# Side-chain swaps in a minibinder against a beta-glucosidase

The target is beta-glucosidase from Brevibacterium aurantiacum, possibly just one domain of it.

Target sequence: MQVDGDEVHLPIDRYSTMGDALANPKSGPVLREQLESQSGAADELSGILPDGVPMETLLNSLPLGQMSMIAGDAFTPGMLDDTIELANSDQE

Starting minibinder: SMREYQLRVLEELRREFQEVIPRIKDKKQKRKLRRESRKFIRKIREKVLRGEISPEEFVYKVDFLRRALRHWREVAQ

This is the structural model for those sequences.
Amino acid sequence: MQVDGDEVHLPIDRYSTMGDALANPKSGPVLREQLESQSGAADELSGILPDGVPMETLLNSLPLGQMSMIAGDAFTPGMLDDTIELANSDQE
Amino acid sequence: SMREYQLRVLEELRREFQEVIPRIKDKKQKRKLRRESRKFIRKIREKVLRGEISPEEFVYKVDFLRRALRHWREVAQ
Repeated sequence: MQVDGDEVHLPIDRYSTMGDALANPKSGPVLREQLESQSGAADELSGILPDGVPMETLLNSLPLGQMSMIAGDAFTPGMLDDTIELANSDQE
Repeated sequence: SMREYQLRVLEELRREFQEVIPRIKDKKQKRKLRRESRKFIRKIREKVLRGEISPEEFVYKVDFLRRALRHWREVAQ
């Protein structure tokens, strides 16, 4: 059990949201850069949303496992594994 | 069969989006919803017909569309 109340980072798994992974200080910057580099796929997903709904609103509720199945090359199962490993690492 | 079931689910989704479209007041948003929902559903249907979609992938894509539909229903209010 992780008990460091001042800087607590809950473990990330496939049921955590994209929002959780983006907010994580280890995985967040890397994941954000990856998503920005894959703008075509992000456009496809955001295309089905109303203009007034920011993508962050959707991402905050979208499980990582689901994202890996719907985002095509923008967020692959391999990238999911990398995100989880980075988020849960003690070394960075 | 699984294919027949999946095609029925997609038709249900298409009808749900079609029910919302006339309720969208903003013409630009209405055109966006019509275009994007047709495109997204067509891509899934093509994979179903080609046998190129697992049941897990299908369920996740349908869930994503239902999440989007919920947001659109709020816009339509």

All structures and binding changes here are a computational model's predictions about the interface, not measurements.

## Helix 2 and the target's Gly47–Asp51 loop

The first design makes the swap K32V in the binder's helix 2, and predicted binding is weaker. In the starting design, our incumbent, Lys32 rests against the target's Gly47, hydrogen-bonds to the backbone of Leu49 and forms a salt bridge with Asp51. Valine is short, uncharged and has no side-chain hydrogen-bond donor, so it probably cannot stand in. The variant has no reliable modelled placement on the target, so this remains an inference.

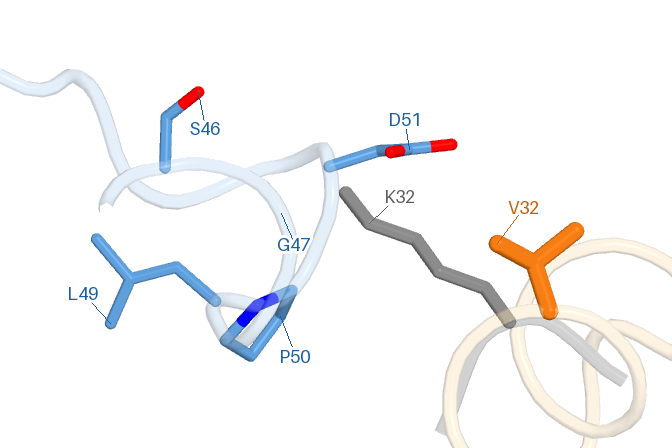
K32V laid onto the incumbent's pose, with the old side chain in gray, the new one in orange, and target residues including Gly47, Leu49 and Asp51 in blue. These views use one predicted model apiece and draw its polar contacts as dashes; the discussion ignores those that don't recur across predictions.

I24L, in a binder loop, is predicted to be neutral. Neither isoleucine nor leucine keeps steady contact with the target. The binder's Gln29 loses its packing and hydrogen bond with the target's Asp51, which suggests that those contacts contribute little. The incumbent stays.

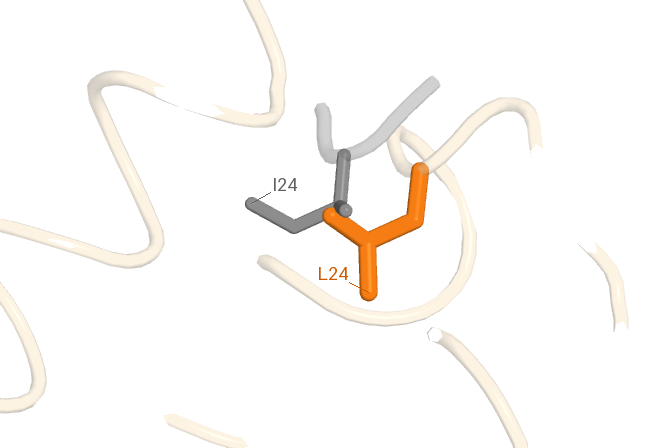
I24L, with no target residue close enough to be drawn.

With K32M, the binder is predicted to bind more weakly. Methionine has nearly the reach of lysine but lacks the charged amine that meets the target's Leu49 backbone and Asp51. Again the model cannot settle on a pose, so we can only infer that a long, flexible chain is not enough. Lys32 is kept.

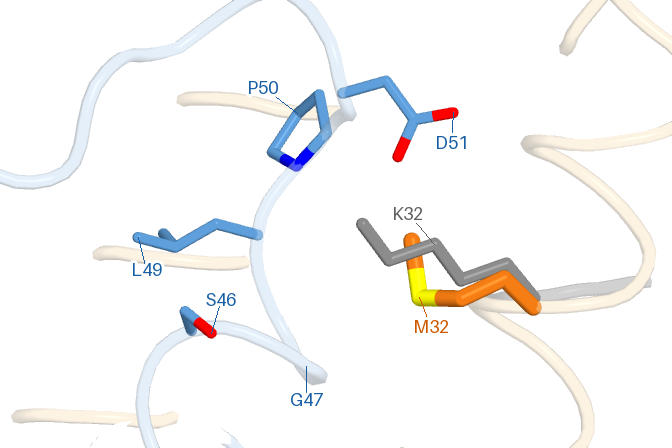
K32M laid onto the incumbent's pose near the target's Gly47, Leu49 and Asp51.

One turn along the helix, E36D is predicted to be deleterious. The binder's Glu36 lies against the target's Gly47 and Ile48. Aspartate keeps the charge but is a methylene shorter, which may remove packing surface and draw the carboxylate toward a nonpolar spot. With no trustworthy pose for the variant, that explanation is tentative. Glu36 remains.

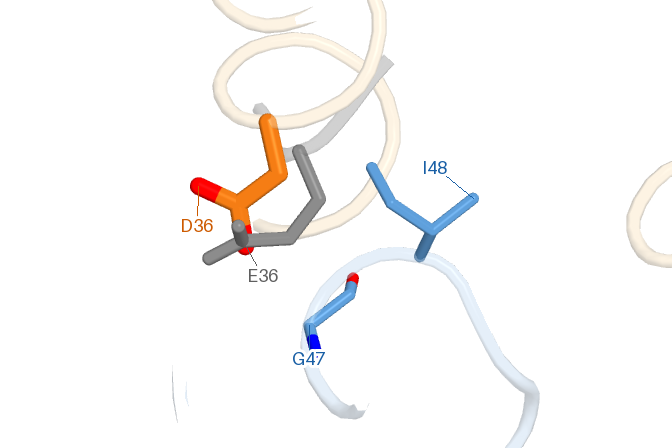
E36D beside the target's Gly47 and Ile48.

## Along helix 2, from the target's Glu44 to Asp51

K43R leaves predicted binding about the same. The binder's Lys43 forms a salt bridge with the target's Glu44, and arginine forms it too. Either long, positive side chain seems to serve here. A tie does not displace the incumbent, so lysine stays.

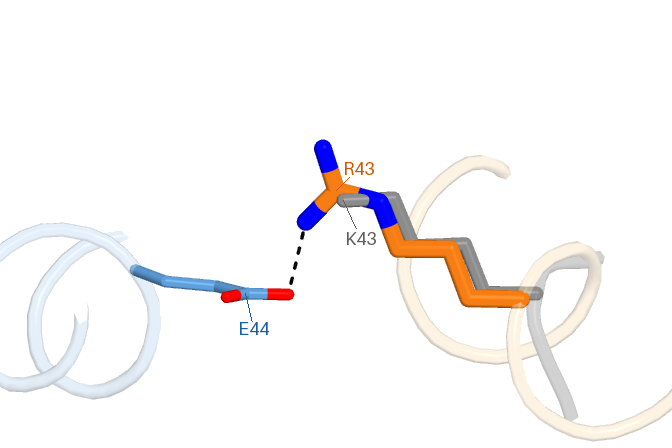
K43R next to the target's Glu44.

Near the other end of the helix, Q29N is predicted to be neutral. The binder's Gln29 packs against the target's Asp51 and hydrogen-bonds to its backbone. The shorter asparagine preserves that bond and leans on Pro50 instead.

Helix 3 adjusts as well: the binder's Leu65 meets the target's Ile48, Arg67 meets Leu58, and His71 trades Val53 for Leu49. These rearrangements bring no net predicted benefit, and the swap is not adopted.

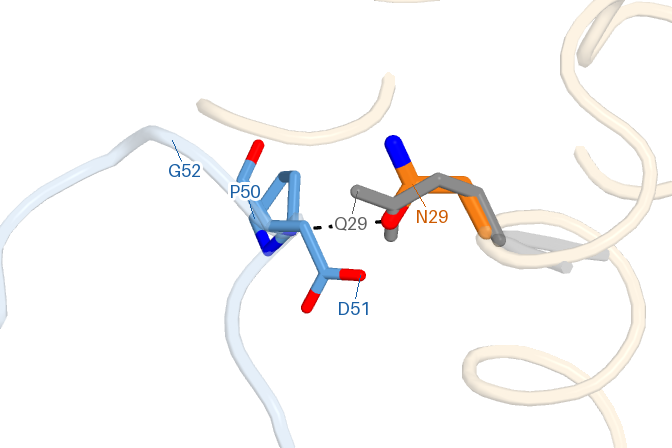
Q29N near the target's Pro50, Asp51 and Gly52.

A different swap at the same position, Q29H, is predicted to weaken binding. Losing the glutamine's contacts with the target's Asp51 is unlikely to be the whole cause, since I24L sheds them without penalty. The rigid imidazole ring may fit poorly where either amide is tolerated, though the variant yields no dependable pose in which to check. Gln29 is retained.

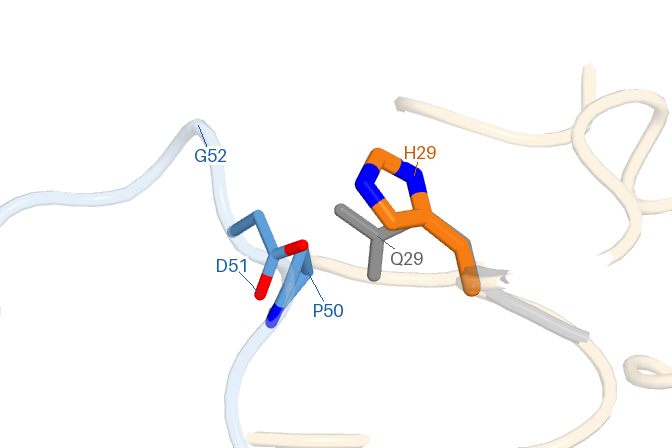
Q29H laid onto the incumbent's pose by the target's Pro50, Asp51 and Gly52.

The next design, K28P, shows no real change in predicted binding. Neither residue holds a steady contact with the target. Proline often disrupts helices, but it is better tolerated in their first turn, which may explain its mildness at the start of the binder's helix 2. The starting design is still the incumbent.

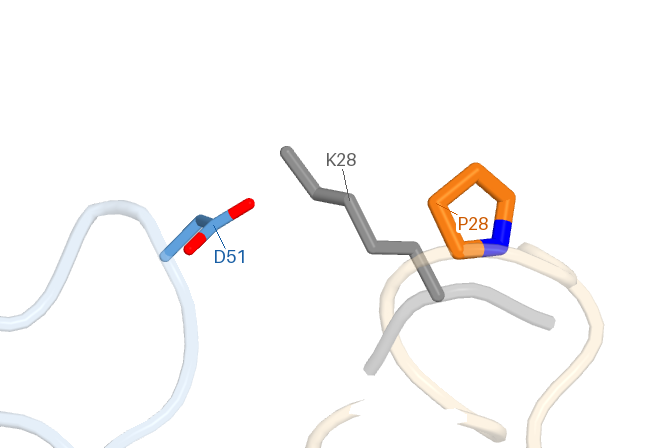
K28P, with the target's Asp51 nearby.

## Facing the target's Glu44, Ile48 and Ile70

With F40H, predicted binding is much stronger. Phe40, in the binder's helix 2, has no stable contact with the target. Histidine packs against the target's Glu44 and Ile48 and forms a hydrogen bond to the Glu44 backbone.

The site offers both a nonpolar side chain and exposed backbone polar groups. Imidazole probably suits it because it can pack like a ring and also hydrogen-bond, which phenylalanine's side chain cannot. This design becomes the incumbent.

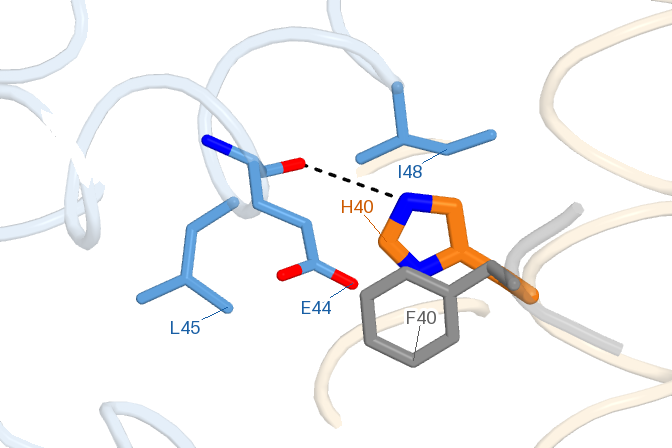
F40H among the target's Glu44, Leu45 and Ile48.

On that background, K43L is predicted to weaken binding. The binder's Lys43 pairs with the target's Glu44, whereas leucine makes no lasting contact. New packing between the binder's Lys61 and the target's Ile70 does not make up the difference. Since arginine is tolerated at position 43 and leucine is not, the positive charge is probably what matters at this stage. Lys43 stays.

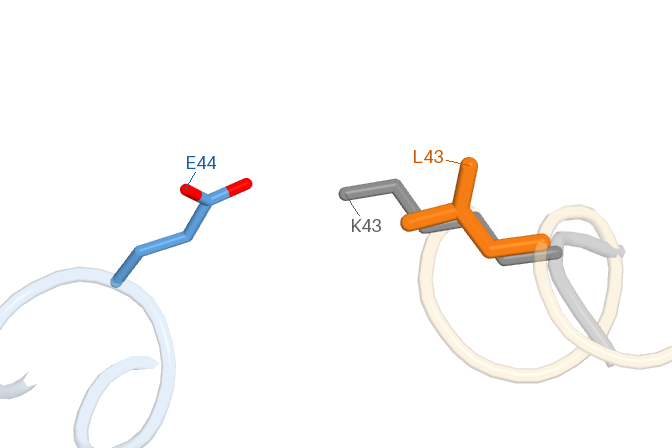
K43L next to the target's Glu44.

K61R, in the binder's helix 3, is predicted to be beneficial. Lysine only grazes the target's Met69 and Ile70. Arginine packs against Ile70 and hydrogen-bonds to the backbone of Met69. Its longer side chain and flat guanidinium group, rich in hydrogen-bond donors, plausibly close a gap that lysine leaves open. The incumbent now carries F40H and K61R.

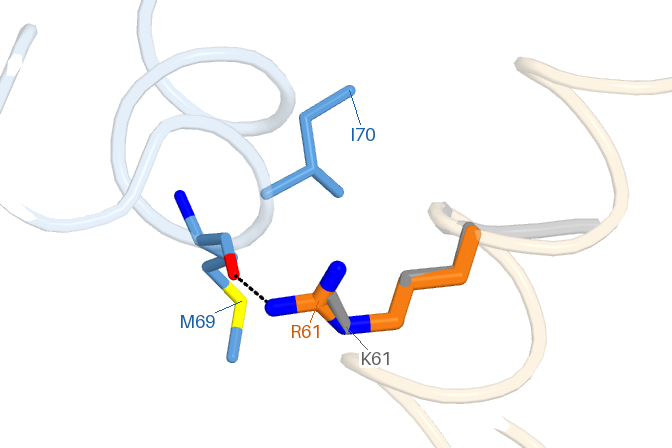
K61R beside the target's Met69 and Ile70.

The design with F64M is predicted to bind far more weakly. The binder's Phe64 sits in a hydrophobic patch formed by the target's Leu45, Ile48, Leu58, Leu62 and Ile70. Methionine still reaches Leu45, Leu58 and Ile70 but misses Ile48 and Leu62.

The losses extend along helix 3. The binder's Glu56 gives up a salt bridge with the target's Arg14, and Tyr60 loses its backbone hydrogen bond to Gln66 and its packing against Met69. A broad, rigid ring seems to fill the patch and seat the helix in a way that a slender, flexible chain cannot. Phe64 is kept.

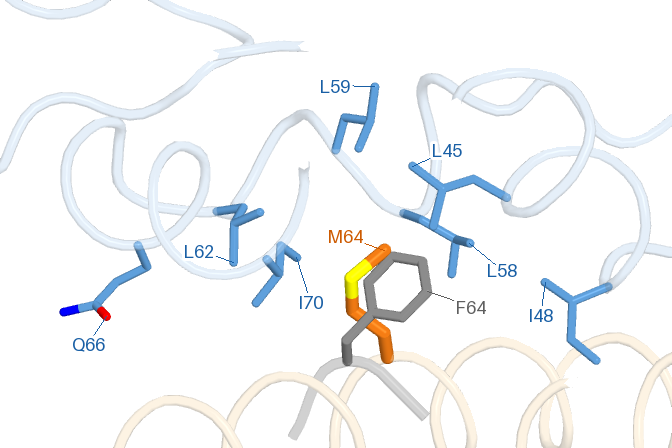
F64M surrounded by target residues including Leu45, Ile48, Leu58, Leu62 and Ile70.

## Around the target's Asp51

I24L returns, now on the incumbent with His40 and Arg61, and is predicted to be neutral. As before, binder position 24 has no steady contact with the target, and Gln29 lets go of the target's Asp51. Seeing this on both backgrounds supports the idea that the Gln29 contacts are dispensable. Ile24 stays.

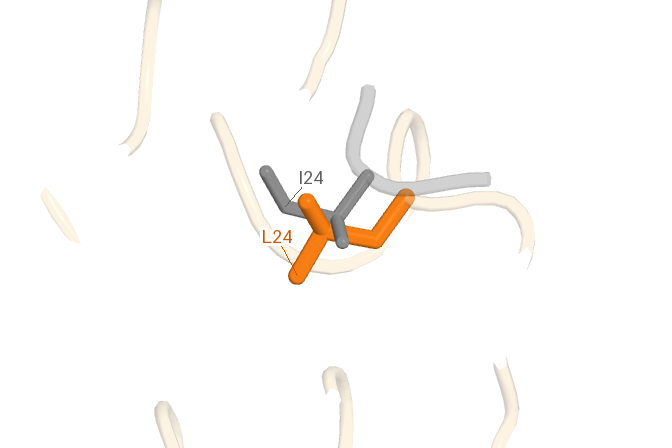
I24L, with no target residue near enough to appear.

Predicted binding is much weaker with K32Q. Glutamine hydrogen-bonds to the backbone of the target's Gly47, but lysine's bond to Leu49 and its salt bridge with Asp51 are gone. The binder's Asp26 also ends up close to the target's Asp51, bringing negative charges together. A neutral donor appears to be a poor substitute for lysine's amine, and the swap is dropped.

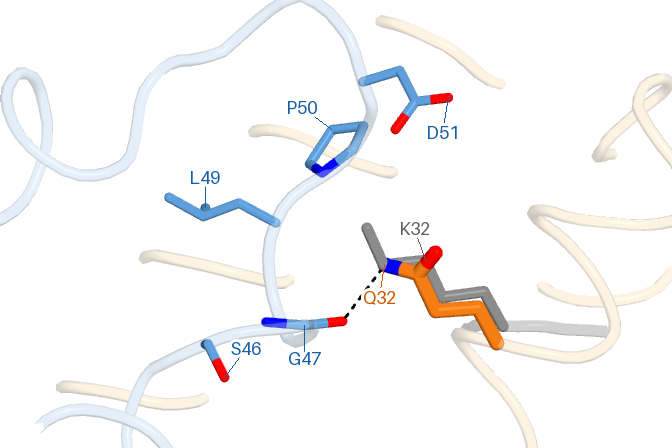
K32Q against the target's loop, including Gly47, Leu49 and Asp51.

K32R is predicted to be strongly deleterious. Arginine preserves the salt bridge with the target's Asp51 and hydrogen-bonds to the backbones of Gly47 and Leu49, so its own bonds do not explain the result. Lysine's packing against Gly47 is lost, however, and the binder's Asp26 again approaches Asp51.

Valine, methionine, glutamine and arginine all fare worse than lysine. The likeliest reading is that this site needs both lysine's charge and its slim shape, perhaps to hold the target's loop in place without bringing those aspartates together. The incumbent is unchanged.

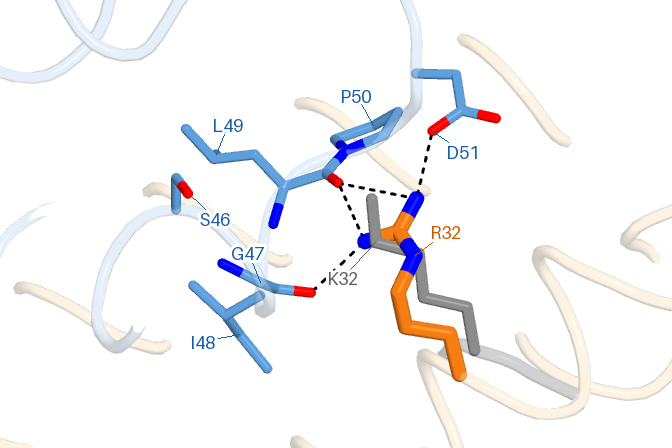
K32R against the target's loop, including Gly47, Ile48, Leu49 and Asp51.

## Helix 3, from the target's Met69 to Val53

With E57Q, the binder is predicted to bind much more weakly. Its Glu57 only brushes the target's Met69, and glutamine packs against that residue more fully. Elsewhere, though, the binder's Tyr60 loses its backbone hydrogen bond to the target's Gln66, Arg61 loses its bond to Met69, and Phe64 leaves Leu62.

The glutamate may help position its neighbours, perhaps by pairing with Arg61 a helical turn away, but the contacts with the target do not establish this. A residue with little direct contact can still matter, and Glu57 stays.

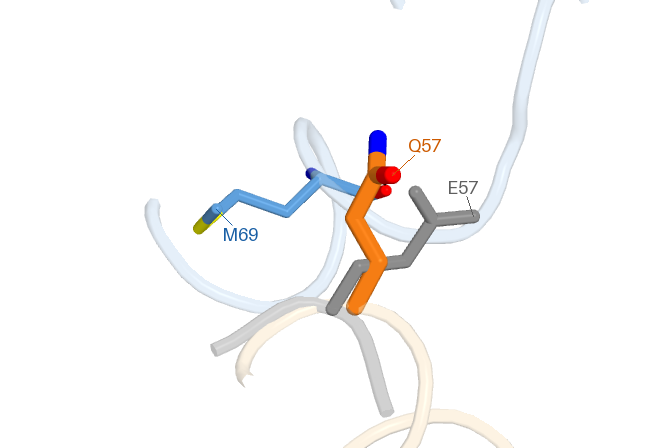
E57Q beside the target's Met69.

H71F is predicted to strengthen binding. The binder's His71 lies against the target's Leu49, Pro50 and Val53. Phenylalanine keeps those contacts and extends to Thr57 and Leu58, and a larger, nonpolar ring probably matches this mostly hydrophobic surface better.

Meanwhile the binder's His40 gains packing against the target's Leu45 and a hydrogen bond to the Ser46 backbone, while Arg61 loses its bond to Met69. The swap is the reverse of F40H, showing that the better ring depends on its surroundings. This design becomes the incumbent.

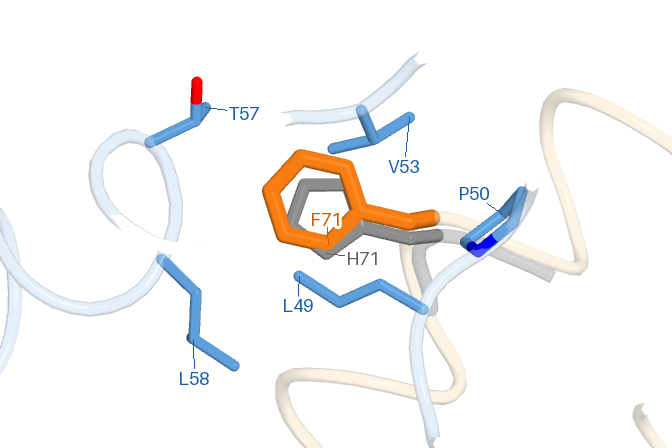
H71F among the target's Leu49, Pro50, Val53, Thr57 and Leu58.

## What this target wants from a binder

The best design combines F40H, K61R and H71F. It has a confidently modelled interface and is predicted to bind much more tightly than the starting design.

Its sequence: SMREYQLRVLEELRREFQEVIPRIKDKKQKRKLRRESRKHIRKIREKVLRGEISPEEFVYRVDFLRRALRFWREVAQ

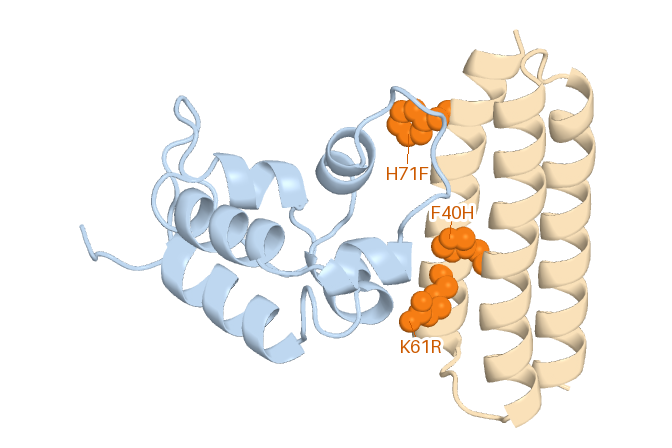
The whole final complex, with the target in pale blue, the binder in pale orange and the side chains that differ from the start as orange spheres.

The predictions favor a hydrophobic centre on the binder's helix 3. Phenylalanine at position 64 covers the target's Leu45, Ile48, Leu58, Leu62 and Ile70, and another at 71 spans Leu49, Pro50, Val53, Thr57 and Leu58. The binder's Leu65, Ala68, Trp72 and Val75 add packing, while Glu56, Tyr60, Asp63 and Arg67 supply polar contacts, although none of these is tested by a swap.

Around that centre, the predictions favor side chains that combine packing with polar interactions. The binder needs lysine at 32 for the target's Gly47–Asp51 loop, glutamate's length at 36, and histidine at 40 to pack and bond to the target's backbone. Arginine is preferred at 61, where in the best design it rests on the target's Ile70 and forms a salt bridge with Glu44. A positive residue is favored at binder position 43 in the earlier designs, although its own bridge to Glu44 is absent from the final model.

Binder positions 24 and 28 tolerate the swaps tried, and 29 accepts either amide. The predictions argue against histidine at 29, leucine at 43, methionine at 64 and glutamine at 57. They also disfavor every tested replacement of Lys32, even arginine, and suggest keeping the binder's Asp26 away from the target's Asp51.